# Editing a minibinder against an isochorismatase-like protein

The target is an isochorismatase-like domain-containing protein from Actinomycetes, possibly just one domain of the full protein. The site is built mostly from loops and helices, with an acidic stretch, a partly nonpolar patch and a segment displaying leucine, proline and tryptophan.

Target sequence: MTDTQTPGTPALLVVDVQRDVIAESIHPEATVETIRGLVERARARSVPVIWVRHHADEELVLGSDGWQIVPELDPGEDPVVEKRYGDSFADTDLQDQLRRVGADGVVLCGAQTDACIRGTFYGALYRGYPVTLVSDAHTTGDLRPWGAPVGPEESIALLNLYAENTSLPGVRGSVVTAAEAFGD

The starting binder, with 93 residues and three helices: GSSASDSDRSLFGRMRALGRELRETAAALKAAGLDSDAEIDAALDELVAKMQEKYPGIAGSDKPDESPEQRRALVDEVVAWLREQVRVILARL

In silico complex, binder last:
């Protein structure tokens, strides 16, 4: 057994930063601007960027305006993975996309914290990818109308806590701020 | 039509469905020139009732042993939270 699993090339996963998803989340402008900066920094350092986009039958309908990635962000020629479940790997080609770009780790941002970000964080870990969550680049909406005991600020803080403190055999979660990501 | 997919019925699909209905409610209020707390709350009572028919769990709709008073209190709590969101939406229209 070797502890020489050198951090390889991470990929930046930008998950579900779509018009109607962000509209339902707190701090929408600040989060999108932070993610825009992450994408710029990733590209400047030749870090692959992969976009994930959610769709369903009655909301976020494929091709609808609300389903589109927010206009402040431009995928350009980056891969875009379409999904229907909270884990971005579930029933998608995301793992194939990661292999194609040579990524052996994931830097994660997007929405929603307690749905697709949480699902993708663990989905990546269970598939053997180290995951770095960008603590100030994910957001969510208010689930208290649906029985949640806390609001969205607490959900964000809890996922950051969990990401910093989750280990599996051979991989772990970690947390950085957007300012720290892709530094040095 | 068809029934909503598993994704539409998920907690997060339901949250987004509520948000969409909330924006439609705010637009209707603006079009009618209604913006008092009482008028907003009345529209939100109708919205919550509509959502309770389609989706389990909003304002405690899946809790089997609640008295009418307890159900009213849960609805009032949700309406108060949604009123703040309606105020933000109306300020932007």
């Amino acid at each position: 057994m070797t502890d020489t699993q050198t951090p390889g090339t991470p990929a930046l996963l930008v998950v579900d930063v779509q018009r109607d998803v962000i509209a339902e989340s707190i701090h929408p402008e600040a989060t999108v601007e932070t993610i825009r900066g992450l994408v710029e920094r990733a590209r400047a350092r030749s870090v692959p960027v992969i976009w994930v986009r959610h769709h369903a039958d009655e909301e976020l309908v494929l091709g609808s305006d609300g389903w589109q990635i927010v206009p402040e962000l431009d995928p350009g020629e980056d891969p875009v993975v379409e999904k229907r479940y909270g884990d971005s790997f579930a029933d998608t080609d995301l793992q194939d996309q990661l292999r194609r770009v040579g990524a052996d780790g994931v830097v994660l941002c997007g929405a929603q914290t307690d749905a697709c970000i949480r699902g993708t964080f663990y989905g990546a870990l269970y598939r053997g990818y180290p995951v770095t969550l960008v603590s100030d680049a994910h957001t969510t909406g208010d689930l208290r109308p649906w029985g949640a005991p806390v609001g969205p600020e607490e959900s964000i803080a809890l996922l950051n806590l969990y990401a910093e403190n989750t280990s599996l055999p051979g991989v772990r979660g970690s947390v950085v701020t957007a300012a720290e990501a892709f530094g040095d | 039509g068809s029934s909503a997919s598993d994704s539409d019925r998920s907690l997060f699909g339901r949250m987004r469905a509520l948000g969409r209905e909330l924006r439609e409610t705010a637009a209707a209020l603006k079009a009618a020139g209604l913006d008092s707390d009482a008028e907003i709350d009345a529209a939100l009572d109708e919205l919550v009732a509509k959502m309770q028919e389609k989706y389990p769990g909003i304002a405690g709709s899946d809790k089997p042993d609640e008295s009418p008073e307890q159900r009213r209190a849960l609805v009032d709590e949700v309406v108060a939270w949604l009123r703040e969101q309606v105020r933000v939406i109306l300020a932007r229209l």

Both the structures and the shifts in binding described here are computed by a model, not measured. Each trial edits the working design, meaning the best binder so far.

1. Trp81→Ile makes the binder far more likely to bind, by the model. Either side chain, on helix 3, rests against target Arg144 and Pro145. Elsewhere, binder Phe12 leaves target Asp114 and gains Val21, His54 and Leu60, so the smaller residue may let the whole binder seat better. The edit enters the working design.

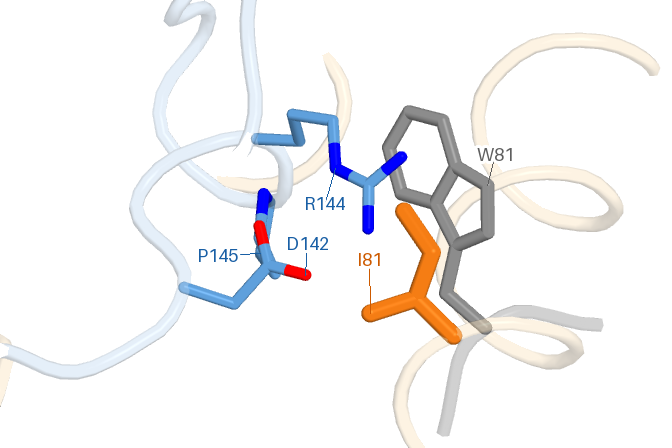
Trp81→Ile, with the old side chain in gray, the new one in orange and target Asp142, Arg144 and Pro145 in blue. Throughout, dashed lines are the polar contacts of just the one model drawn; the text goes by what most predictions agree on, which may be fewer bonds.

2. With Met51→Tyr, the model finds binding less likely. The methionine on helix 2 lies against target Trp146, which the tyrosine only grazes. A flexible chain probably fits around that ring more easily than a second rigid ring does. Met51 stays.

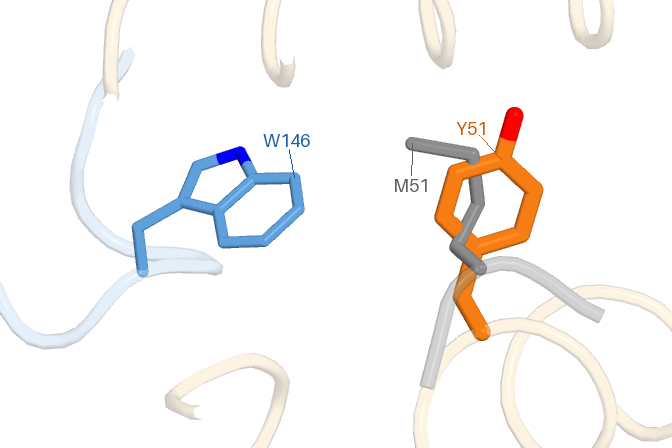
Met51→Tyr beside target Trp146.

3. Arg20→Thr lowers the predicted likelihood of binding. From helix 1, the arginine lies along target Glu59 and forms a salt bridge with it. Threonine, short and uncharged, hardly reaches target Glu24 or Glu59, and the missing charge pair is a plausible cause. The edit is dropped.

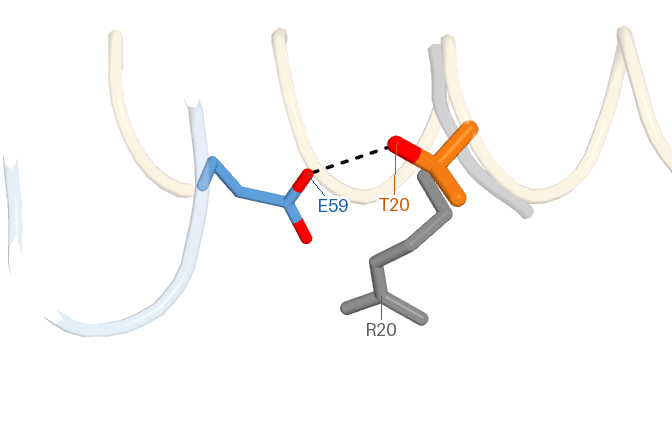
Arg20→Thr near target Glu59.

4. Leu18→Ile leaves the design far less likely to bind, according to the model. The leucine on helix 1 spans target Pro145 and Trp146, while isoleucine keeps only the tryptophan. Binder Phe12 also loses target Val21, His54 and Leu60. These side chains are isomers, so the position of the branch appears to matter. Leu18 remains.

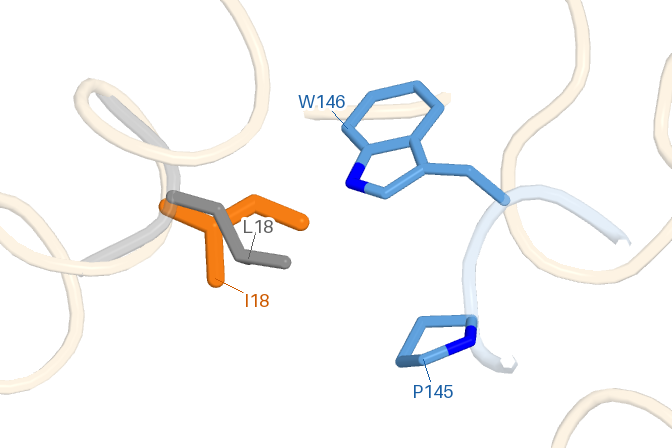
Leu18→Ile with target Pro145 and Trp146.

5. Arg23→Met/Ala59→Leu/Val78→Ile is predicted to be far less likely to bind. On helix 1, methionine gives up the arginine's salt bridges to target Asp20 and Glu24. The other edited positions retain their contacts with target Pro145. The lost charge is the obvious suspect, though this trial cannot isolate it. None of the edits is kept.

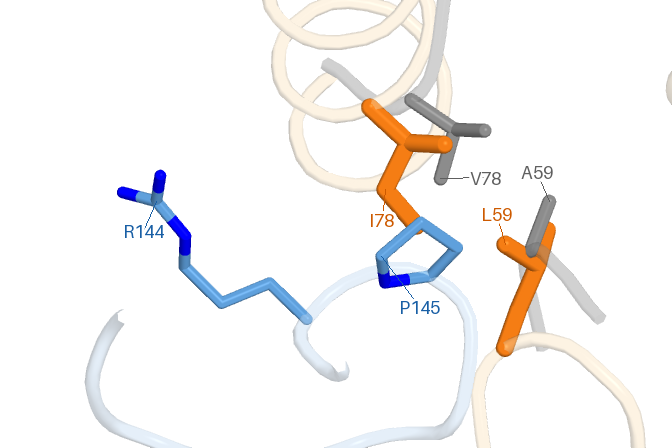
Ala59→Leu and Val78→Ile near target Arg144 and Pro145.

6. Arg20→Trp makes binding less likely in the model and is discarded. The salt bridge to target Glu59 disappears, and the ring merely brushes target Glu24. A small and a large neutral residue have now fared alike here, suggesting that bulk cannot replace the charge.

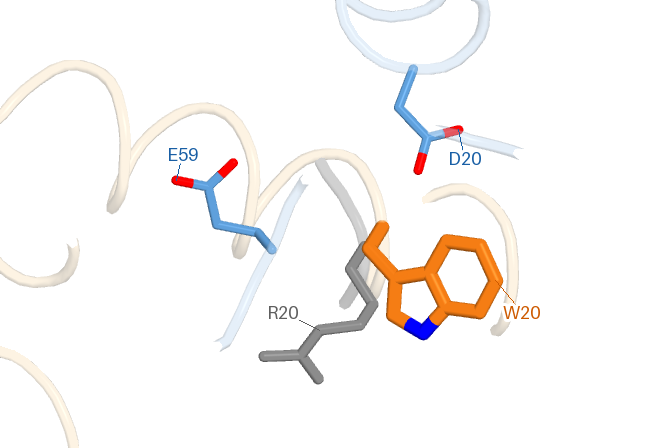
Arg20→Trp with target Asp20 and Glu59.

7. After Gly13→His, the design is about as likely to bind as before, by the model. The glycine on helix 1 scarcely meets target Glu59, whereas histidine leans on it and forms a hydrogen bond. Binder Ser7 and Asp8 lose hydrogen bonds to the target, perhaps cancelling the gain. Gly13 stays.

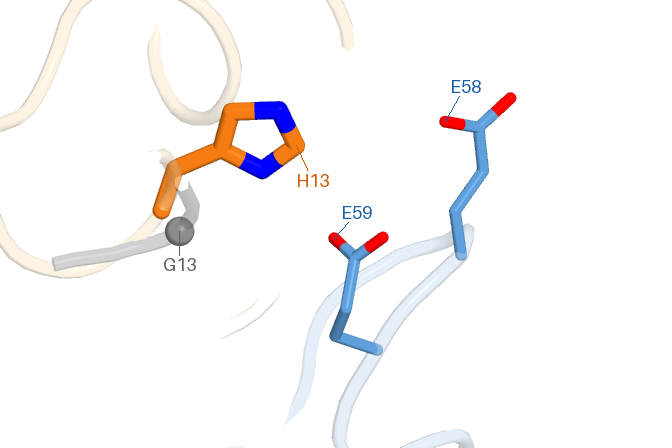
Gly13→His beside target Glu58 and Glu59.

8. The model rates Ala4→Arg as less likely to bind. In the binder's opening loop, a faint contact with target Glu58 gives way to packing against target Asp57, but no salt bridge forms. Binder Phe12 slips away from target Val21, His54 and Leu60, which may outweigh the new contact. Ala4 is retained.

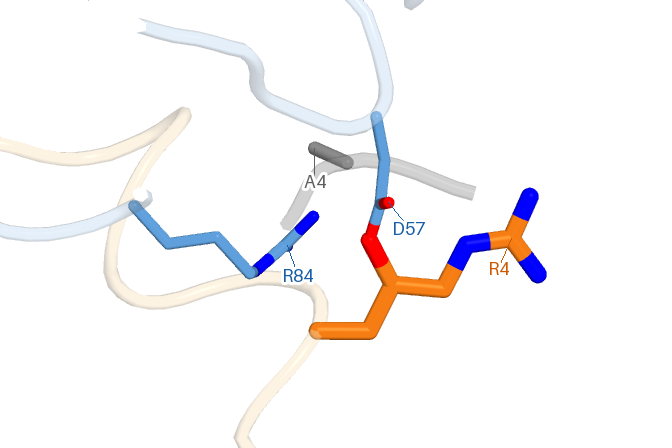
Ala4→Arg near target Asp57 and Arg84, with the old binder laid onto the new pose.

9. Asp8→Tyr leaves the predicted chance of binding about the same. This loop aspartate hydrogen-bonds to the backbone of target Asp57, Glu58 and Glu59, but also brings its negative charge close to that acidic stretch. Tyrosine only skims Glu58, so lost bonds and relieved repulsion may balance. The working design keeps Asp8.

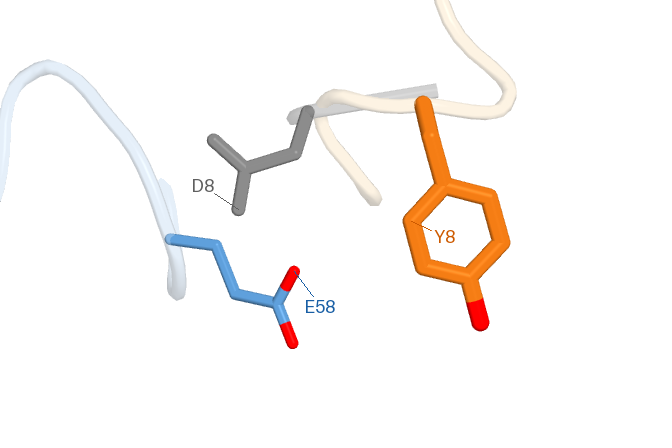
Asp8→Tyr near target Glu58, with the old binder overlaid on the new pose.

10. With Ala4→Val/Leu18→Val/Arg20→Tyr, binding is computed to be far less likely. Binder position 4 stays marginal, Val18 loses target Pro145, and Tyr20 cannot keep the salt bridge to target Glu59. These losses echo trials 3, 4 and 6, although their shares here are unknown. The set is rejected.

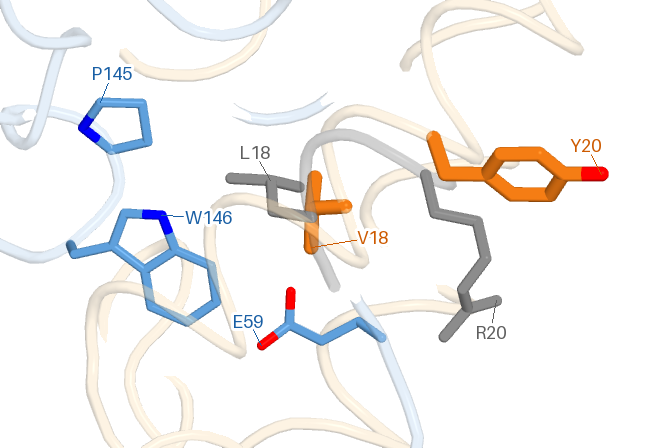
Leu18→Val and Arg20→Tyr with target Glu59, Pro145 and Trp146.

11. Gly57→Trp gives a design that is less likely to bind, by the model. The glycine, in the loop after helix 2, has little contact with the target, while tryptophan settles against target Trp146 and Gly147. The added packing does not explain the decline, but the loop may need glycine's backbone freedom. Gly57 stays.

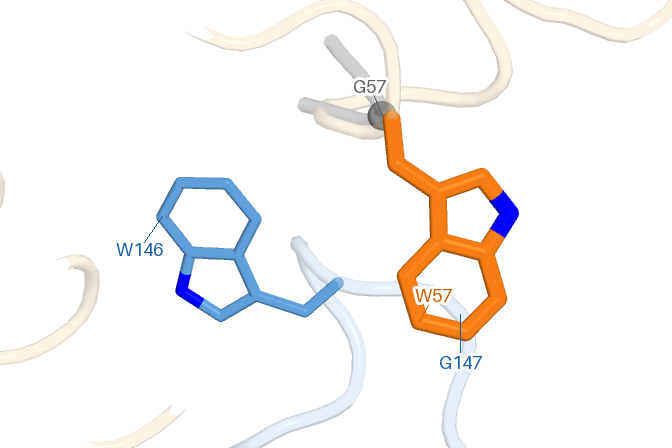
Gly57→Trp beside target Trp146 and Gly147.

12. Ala59→Gly reduces the modelled likelihood of binding. Its backbone hydrogen bond to target Pro145 survives, and the contacts offer no explanation. Glycine might make this point in the binder's loop too mobile. The alanine is kept.

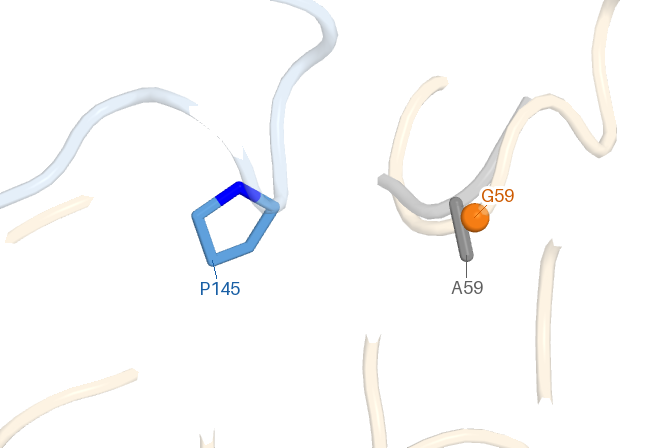
Ala59→Gly next to target Pro145.

13. Met15→Val/Arg23→His/Gly57→Ile comes out far less likely to bind in the model. On helix 1, Val15 loses the methionine's packing against target Gly141 and Leu143, and His23 offers a hydrogen bond to target Glu24 in place of salt bridges. Binder Ile57 finds no lasting partner, while binder Leu18 and Ala59 lose their hold on target Pro145. No single cause can be picked out, and the edits are dropped.

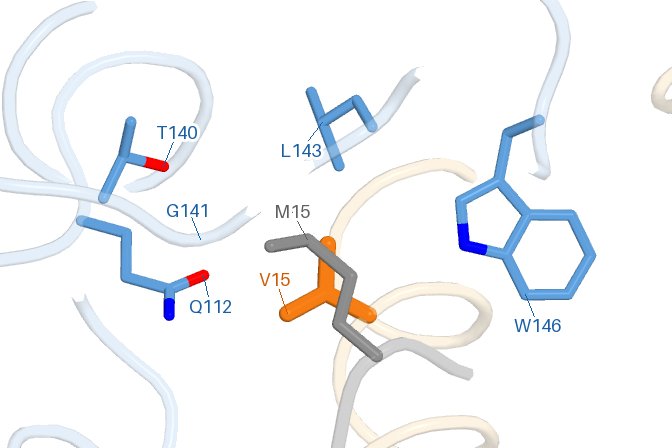
Met15→Val among target Gln112, Gly141, Leu143 and Trp146.

14. Arg16→Val/Glu53→Lys/Ile58→Phe is more likely to bind, by the model. In the binder's loop, Phe58 covers target Pro145 as well as Trp146. On helix 1, Val16 still meets target Glu59 and Leu60 but gives up Val21, the Glu24 salt bridge and the Gln112 hydrogen bond. Binder Lys53, like the glutamate before it, makes no persistent contact, though its charge may suit the acidic site. Any of these could contribute, and all join the working design.

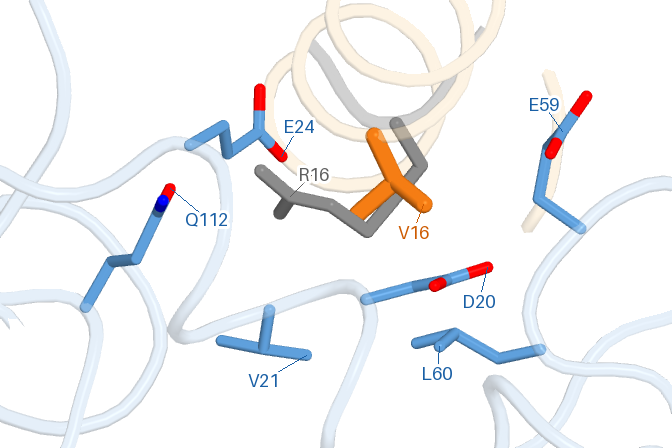
Arg16→Val with target Val21, Glu24, Glu59, Leu60 and Gln112.

15. Gly13→Val makes binding neither clearly more nor less likely in the model. Valine adds packing against target Ala56 and Glu59, while binder Ser7 loses its hydrogen bond to target His54. As with histidine, filling this space seems to trade one contact for another. Gly13 remains.

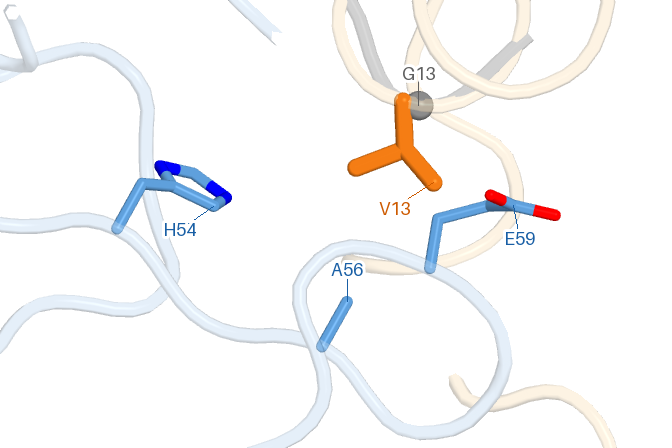
Gly13→Val near target His54, Ala56 and Glu59.

16. For Leu82→Arg, the model judges binding far less likely. The leucine on helix 3 only grazes target Pro145, and arginine gains a salt bridge to target Glu24. However, binder Leu18 loses target Trp146, suggesting that the new charge disturbs nonpolar packing worth more than the bridge. The edit is set aside.

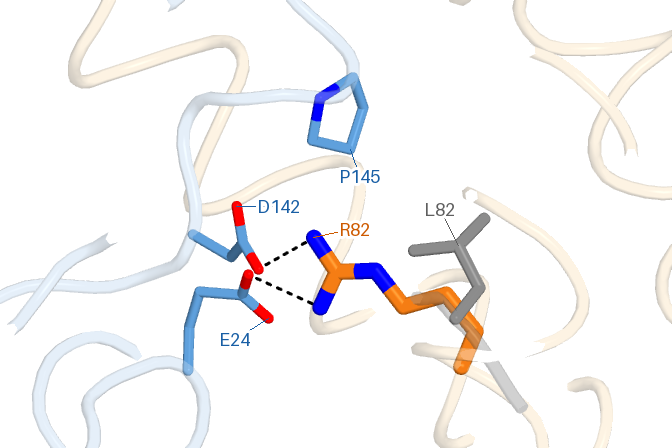
Leu82→Arg with target Glu24, Asp142 and Pro145.

17. Met15→Asn raises the predicted likelihood of binding. The methionine touches target Gln112, Gly141 and Leu143. Asparagine keeps Leu143 and adds both packing and a hydrogen bond with target Trp146, which plausibly repays the lost bulk. Binder Arg92 also moves its salt bridge from target Glu29 to Glu24. The edit is carried forward.

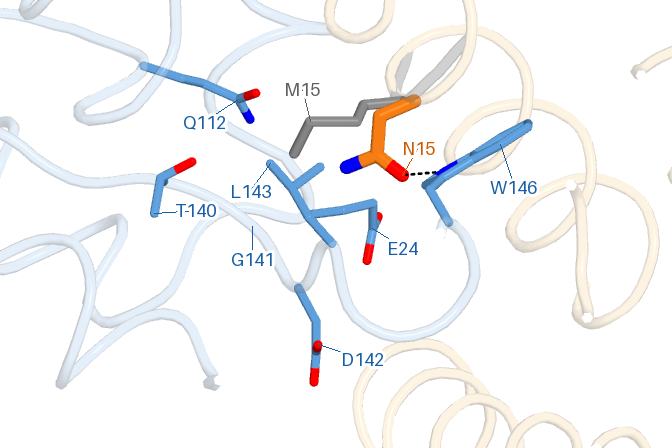
Met15→Asn among target Gln112, Gly141, Leu143 and Trp146.

18. Leu11→Val/Arg14→Pro/Phe58→Asp makes the design far less likely to bind, by the model. Binder Val11 loses target Trp146, and binder Asp58 loses target Pro145. Binder Pro14 still touches Trp146, but proline may distort helix 1. The pose shifts, breaking contacts made by binder Arg23, Tyr55 and Ala59. The effects cannot be separated, and none of the edits is kept.

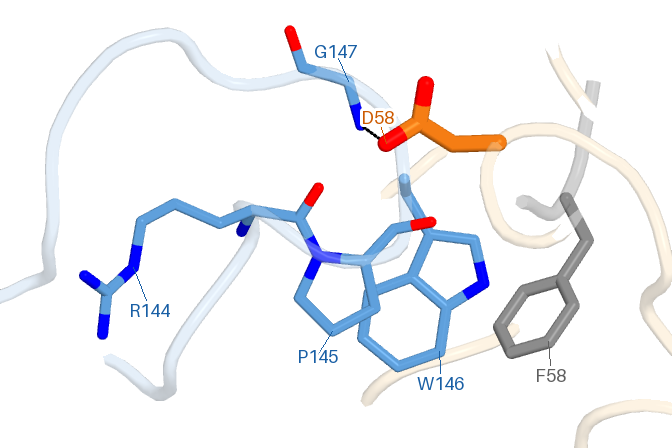
Phe58→Asp near target Arg144, Pro145, Trp146 and Gly147.

The best design overall comes from trial 17 and carries Met15→Asn/Arg16→Val/Glu53→Lys/Ile58→Phe/Trp81→Ile. By the model, it is far more likely to bind than the starting binder, and its interface is predicted with confidence.

Final sequence: GSSASDSDRSLFGRNVALGRELRETAAALKAAGLDSDAEIDAALDELVAKMQKKYPGFAGSDKPDESPEQRRALVDEVVAILREQVRVILARL

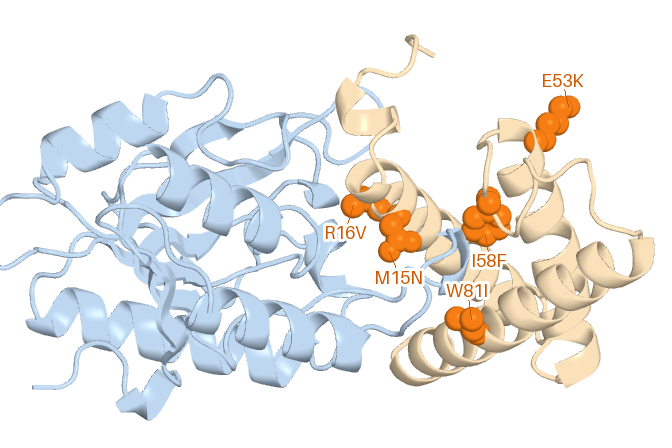
The final complex, with the target in pale blue, the binder in pale orange and side chains that differ from the start as orange spheres.

The predictions favor a binder that fits closely around target Leu143, Pro145 and Trp146. On the binder, that means leucine at 18 spanning the proline and tryptophan, a flexible methionine at 51, a hydrogen-bonding asparagine at 15 and a compact isoleucine at 81. Binder Leu11 and Phe58 add nonpolar cover, though neither is tested alone, and the unedited Phe12 sets its ring against target Val21, His54 and Leu60.

Along the acidic surface, the model prefers long, positive side chains: binder Arg20 for target Glu59 and, on evidence from combined edits, binder Arg23 for target Asp20 and Glu24. Binder positions 8 and 13 tolerate the replacements tried. The predictions argue against neutralizing those arginines, placing a beta-branched residue at binder position 18, adding bulk at 57, using glycine at 59, or introducing arginine at 4 or 82, where a new contact comes with the loss of existing packing.